# Nanobody mutations against a tetratricopeptide repeat protein

A lone tryptophan sits in the helical site examined here, among hydrophobic, acidic and basic neighbors. It belongs to the target, a tetratricopeptide repeat protein from a Planctomycetota bacterium. All structures and binding effects below are computed, and none has been checked by experiment.

Target sequence: MFQKALEGRNDSTREVAEVRVLMARCLTQMGEPDKAASELKDVQPRLSPQDAELVKEFETAWREVEDTKRLGKDEIERRRATARADKN

Starting nanobody: QVQLVESGGGSVQAGGSLRLSCAASGSILSRNLVGWYRQAPGKQRELVAAIFVLGKASYADFVKGRFTISRDNAKNTVYLQMNSLKPEDTAVYYCKARDHDYYPSGPSYDYWGQGTQVTVSS

Co-folded model of the target and the binder:
Amino acid sequence: MFQKALEGRNDSTREVAEVRVLMARCLTQMGEPDKAASELKDVQPRLSPQDAELVKEFETAWREVEDTKRLGKDEIERRRATARADKN
Amino acid sequence: QVQLVESGGGSVQAGGSLRLSCAASGSILSRNLVGWYRQAPGKQRELVAAIFVLGKASYADFVKGRFTISRDNAKNTVYLQMNSLKPEDTAVYYCKARDHDYYPSGPSYDYWGQGTQVTVSS
């Protein structure tokens, strides 16, 4: 009884963390990488270092956030440079 | 070839401190979970501490606040500060990182250092 209840709680906690990682990936694809980053920061304390597959999903989601923020900054700078050239 | 290089081991009296370092080239230590493991003679290798990519640390119960894992991304280095050392901490300490492709369906690969000896005398 106690062992089964503990296992169910652990499964639910892992399931919630997995869903939040997937939600972060969706937020990034929707162009909201800052919201995705906040989700991942909240998820991190729930991770077990021994859960290799969830850790891998988490790391993938973070890499997507980083890349989206970097590409977004590059695009903004490209548009500013074009606007300056057009004034000439 | 990716290599993790541990350093900072040595001999110390009980109650003493050591700081272990794990260095690598590239981004393997900054983009992945990094763990310190130890193996005493006749025992299985066991997790001591891990640091997640966003900086959260996790510790084995036997650490009891004596060790601190940290990462310096500018130096591509992960540290294990070991305080209040006990003879039971005597072991070879290993740094581990698991790298993987950009997306989760790709392969994963474990990298281990060669280890650094820690010896704690009573």

Numbering is sequential along each chain, with no antibody scheme. Initially, the binder's CDR2 lies against target Q44, P49, F58 and W62, while CDR1 and CDR3 reach target E59 and R63. Each trial mutates the incumbent, the best design so far, and is compared with it.

## Trial 1: P104T

P104T in CDR3 is predicted to be neutral, so the starting design stays. The proline packs against target R25 and T60, and its backbone hydrogen-bonds to target K56; threonine rests on target A83 instead. Binder Y102 and Y103 gain contacts while R31, N32 and D99 lose polar ones, possibly an even trade.

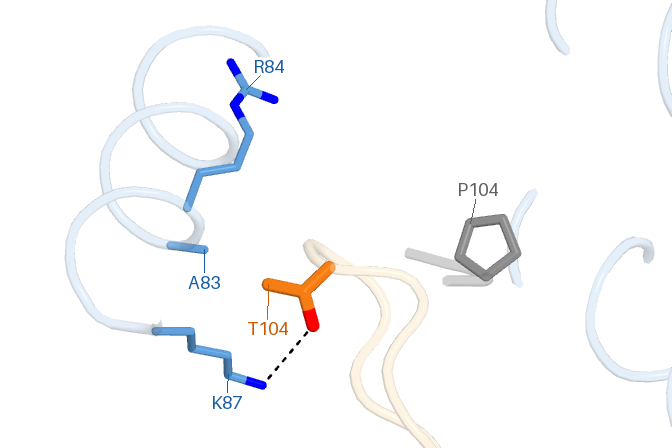
P104T near target A83, R84 and K87, with the old binder laid onto the new pose, the old side chain gray, the new one orange and target residues blue. Each close-up shows one of several predicted models, with close polar atoms joined by dashes; the text counts only contacts that most of the models share.

## Trial 2: L54Y, R98H and D101P

Together, L54Y, R98H and D101P rank far lower, and no reliable pose emerges. In the incumbent, CDR2's L54 nestles among target L40, K41, Q44, F58 and W62. In CDR3, R98 grazes target A52, and the D101 backbone hydrogen-bonds to target R63. This trial cannot separate the mutations' effects.

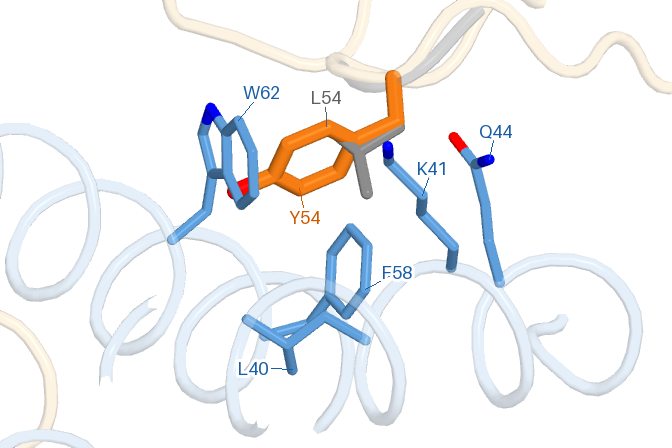
L54Y laid onto the earlier pose, among target L40, K41, Q44, F58 and W62.

## Trial 3: D101W

D101W is predicted to be strongly deleterious. Aspartate contacts target R63 through its backbone, while the tryptophan variant has no dependable placement. Added bulk or lost negative charge near that arginine may be responsible.

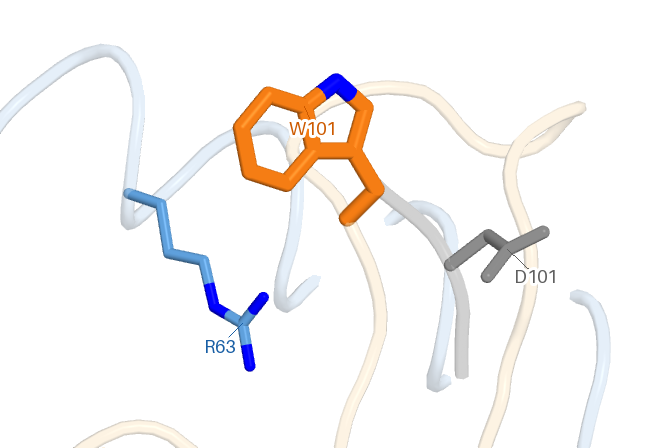
D101W beside target R63.

## Trial 4: V53A, Y102E and P104S

The combination of V53A, Y102E and P104S ranks far lower. Alanine in CDR2 gives up valine's packing on target F58 and W62. Glutamate loses tyrosine's hydrogen bond to target D67 and brings a like charge near it, while serine only brushes target T60. Any of these could contribute.

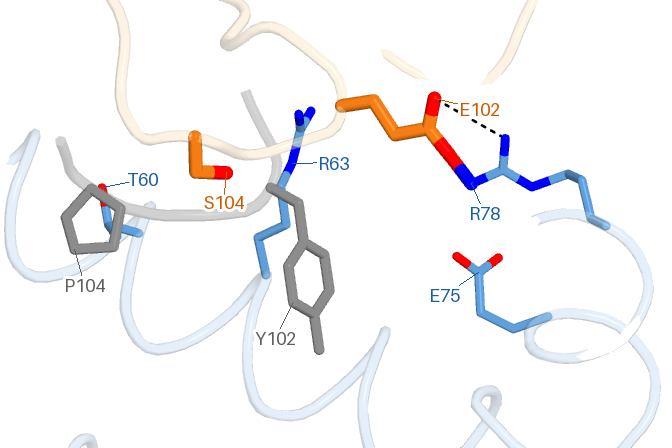
P104S and Y102E with target T60, R63, E75 and R78, the old binder laid onto the new pose.

## Trial 5: L54Y

On its own, L54Y is predicted to be strongly deleterious, again without a trustworthy pose. The pocket beside target F58 and W62 probably accommodates leucine better than a large ring with a hydroxyl.

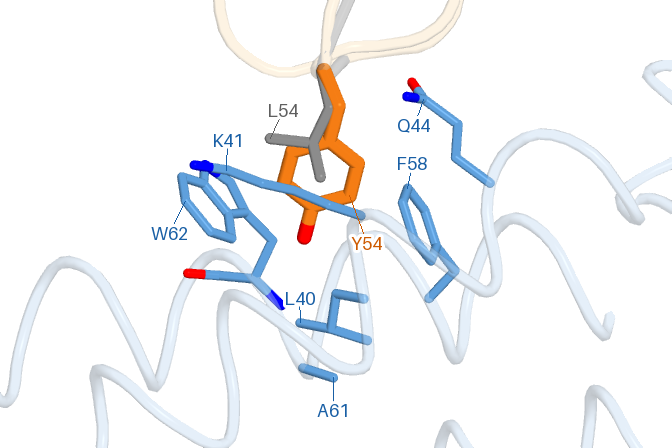
L54Y laid onto the earlier pose, with target L40, K41, Q44, F58, A61 and W62.

## Trial 6: P107I

P107I in CDR3 ranks lower. Proline only skims target K56, and isoleucine makes no lasting contact. Binder H100 and P104 lose backbone hydrogen bonds to the target, suggesting that the rigid proline helps shape the loop.

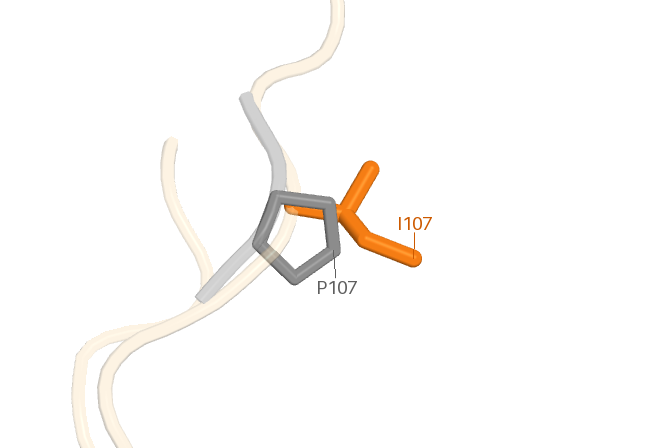
P107I, the old binder laid onto the new pose, with no target residue close enough to draw.

## Trial 7: L54F

L54F also ranks far lower. Leucine's seat between target L40 and W62 gives way to an uncertain pose. Phenylalanine lacks tyrosine's hydroxyl, so the ring's size or shape is the likelier obstacle.

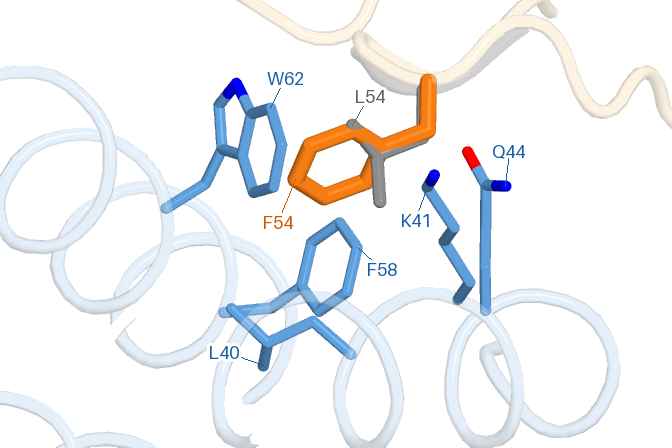
L54F laid onto the earlier pose, among target L40, K41, Q44, F58 and W62.

## Trial 8: F52Y

F52Y in CDR2 is predicted to be deleterious. Both rings pack against target Q44 and L47. Tyrosine adds a hydrogen bond to the target L47 backbone but loses packing on target P49, and the new bond apparently does not repay that loss.

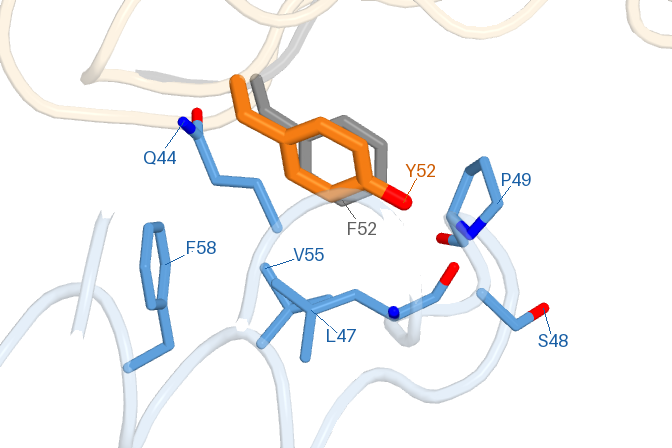
F52Y with target Q44, L47, S48, P49, V55 and F58.

## Trial 9: S58D

S58D in CDR2 is predicted to be beneficial and becomes the incumbent. Serine and aspartate both lie against target P49, and binder R31 gains packing on target R63. The aspartate forms no salt bridge, so its contacts leave the gain unexplained.

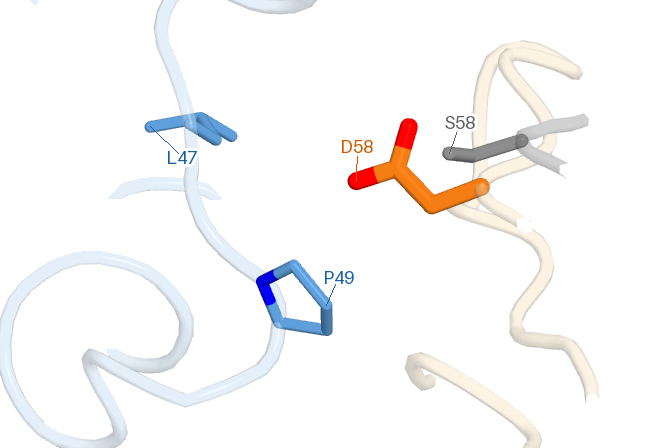
S58D beside target L47 and P49.

## Trial 10: Y102R

Y102R ranks higher and is carried forward with S58D. In the incumbent's model, the tyrosine now packs on target E64, I76 and R80. Arginine only grazes target T60, and binder R31 loses salt bridges to target E66 and D67. A positive charge may suit this acidic neighborhood, though the contacts do not account for the improvement.

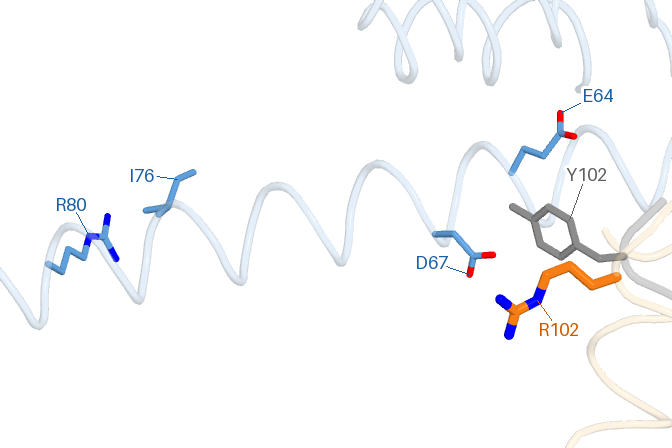
Y102R with target E64, D67, I76 and R80.

## Trial 11: R98G

R98G is predicted to be strongly deleterious. Arginine lightly touches target A52 and E59, whereas glycine holds no contact, and binder D99 loses its salt bridge to target R63. The arginine may brace the base of CDR3.

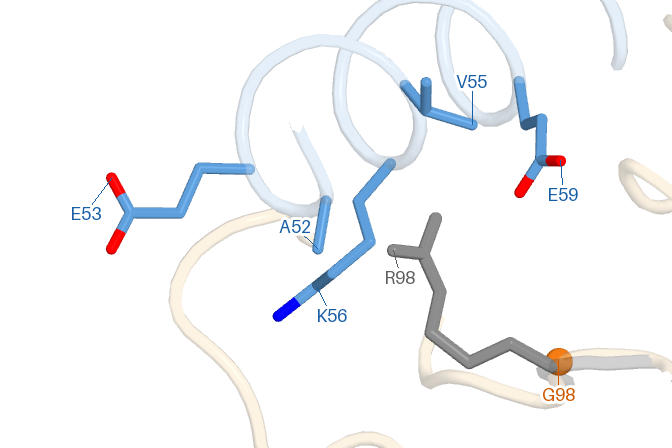
R98G with target A52, E53, V55, K56 and E59.

## Trial 12: L54I

Chemically modest as it is, L54I ranks far lower. Isoleucine packs against the same target residues as leucine, but the backbone hydrogen bonds from binder positions 54 and 56 to target Q44 disappear. Branching next to the backbone may distort the CDR2 turn.

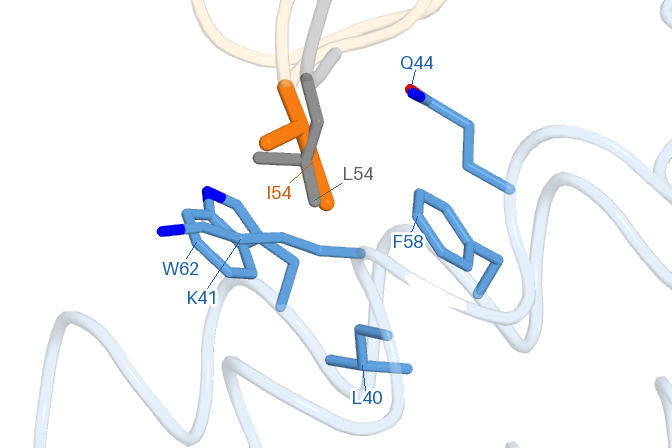
L54I among target L40, K41, Q44, F58 and W62.

## Trial 13: S108G

S108G in CDR3 is predicted to be strongly deleterious. Removing the hydroxyl eliminates a hydrogen bond to target K56. Binder D99, H100 and P104 also lose contacts, consistent with a loop that has slipped its anchor.

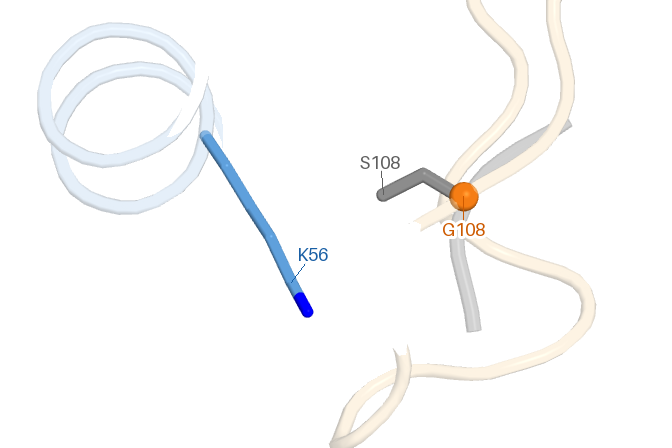
S108G beside target K56.

## Trial 14: R31Y

R31Y in CDR1 ranks far lower, although it removes a like charge beside target R63. Tyrosine keeps the packing on that residue but loses the backbone hydrogen bond, and binder H100 stops packing there too. These losses may outweigh any relief from repulsion.

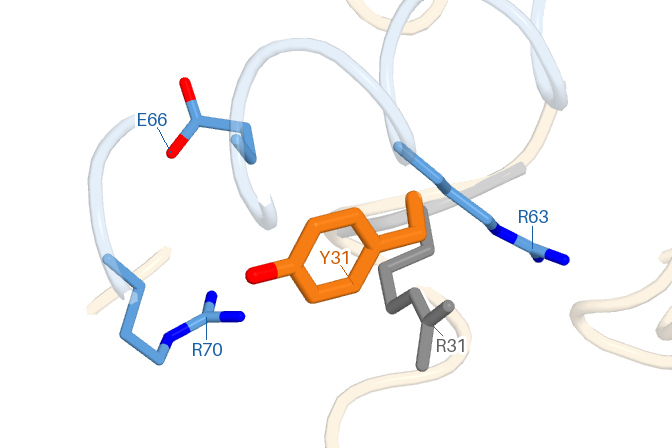
R31Y with target R63, E66 and R70.

## Trial 15: K56H, Y103D and G106M

Jointly, the binder mutations K56H, Y103D and G106M are predicted to be beneficial, and the variant becomes the incumbent. In CDR2, histidine preserves lysine's contacts with target Q44 and P45. In CDR3, position 103 has no persistent contact either way, and methionine keeps glycine's backbone hydrogen bond to target K56. Binder L47, F52 and R102 gain packing on target Q50, F58 and R63 respectively, though some packing is lost elsewhere. No single mutation can be credited.

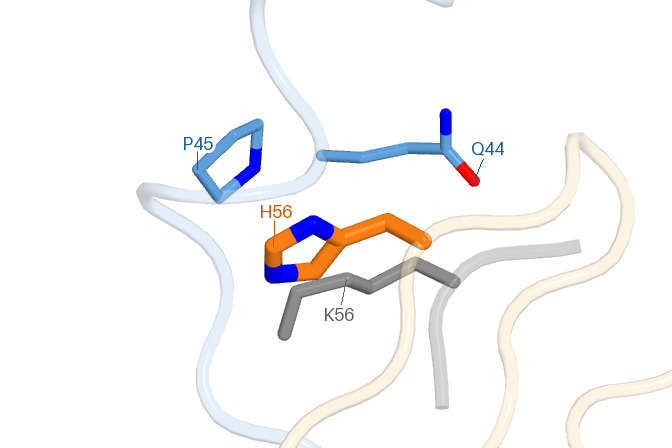
Binder K56H beside target Q44 and P45.

## Trial 16: H100I

H100I in CDR3 ranks lower. Isoleucine packs on target K56, E59 and R63 and keeps the backbone hydrogen bond, but cannot replace histidine's side-chain bonds to E59 and R63. Binder D99 also loses its salt bridge. This charged patch seems to prefer a polar partner.

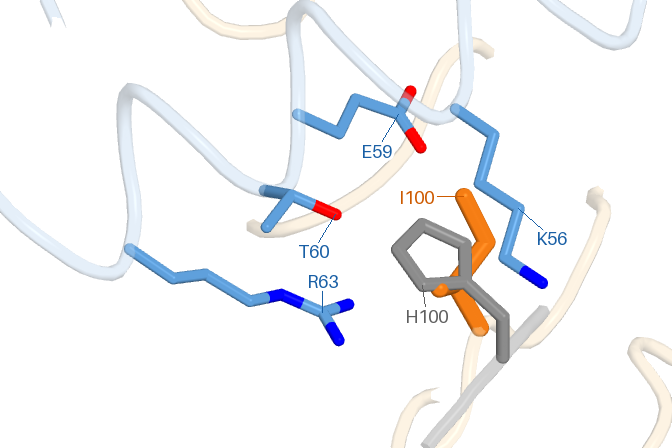
H100I with target K56, E59, T60 and R63.

## The final design

The best design comes from trial 15 and carries K56H, S58D, Y102R, Y103D and G106M. It ranks far higher than the start, with a confidently modeled interface in which binder R102 forms a salt bridge with target D67.

Final nanobody: QVQLVESGGGSVQAGGSLRLSCAASGSILSRNLVGWYRQAPGKQRELVAAIFVLGHADYADFVKGRFTISRDNAKNTVYLQMNSLKPEDTAVYYCKARDHDRDPSMPSYDYWGQGTQVTVSS

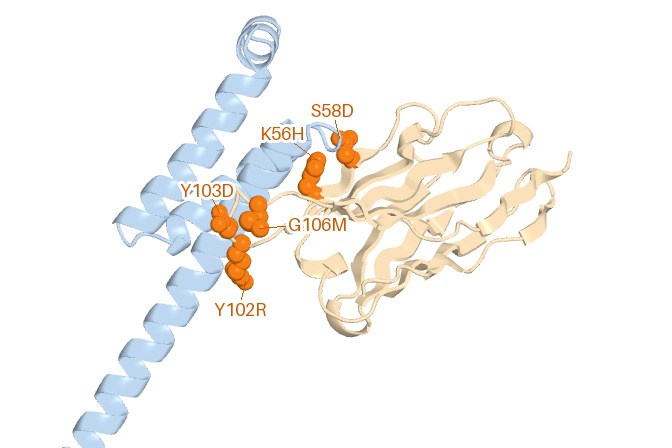
The final complex, target pale blue and binder pale orange, with side chains that differ from the start as orange spheres.

## What the target wants

The predictions favor a closely fitted CDR2. Binder L54 fills the pocket by target L40, F58 and W62, flanked by V53 and F52, while the backbone of positions 54 to 56 hydrogen-bonds to target Q44. Aromatic rings or isoleucine at 54, and tyrosine at 52, are best avoided.

Along the target's charged face, the models favor polar partners: binder S108 for target K56, H100 for E59 and R63, R31 and D99 at R63, and R102 near D67. They also prefer aspartate at binder 58, for reasons that remain unclear. Binder R98, D101 and P107 are worth retaining despite sparse side-chain contact, since replacing them with glycine, tryptophan and isoleucine, respectively, is predicted to weaken binding.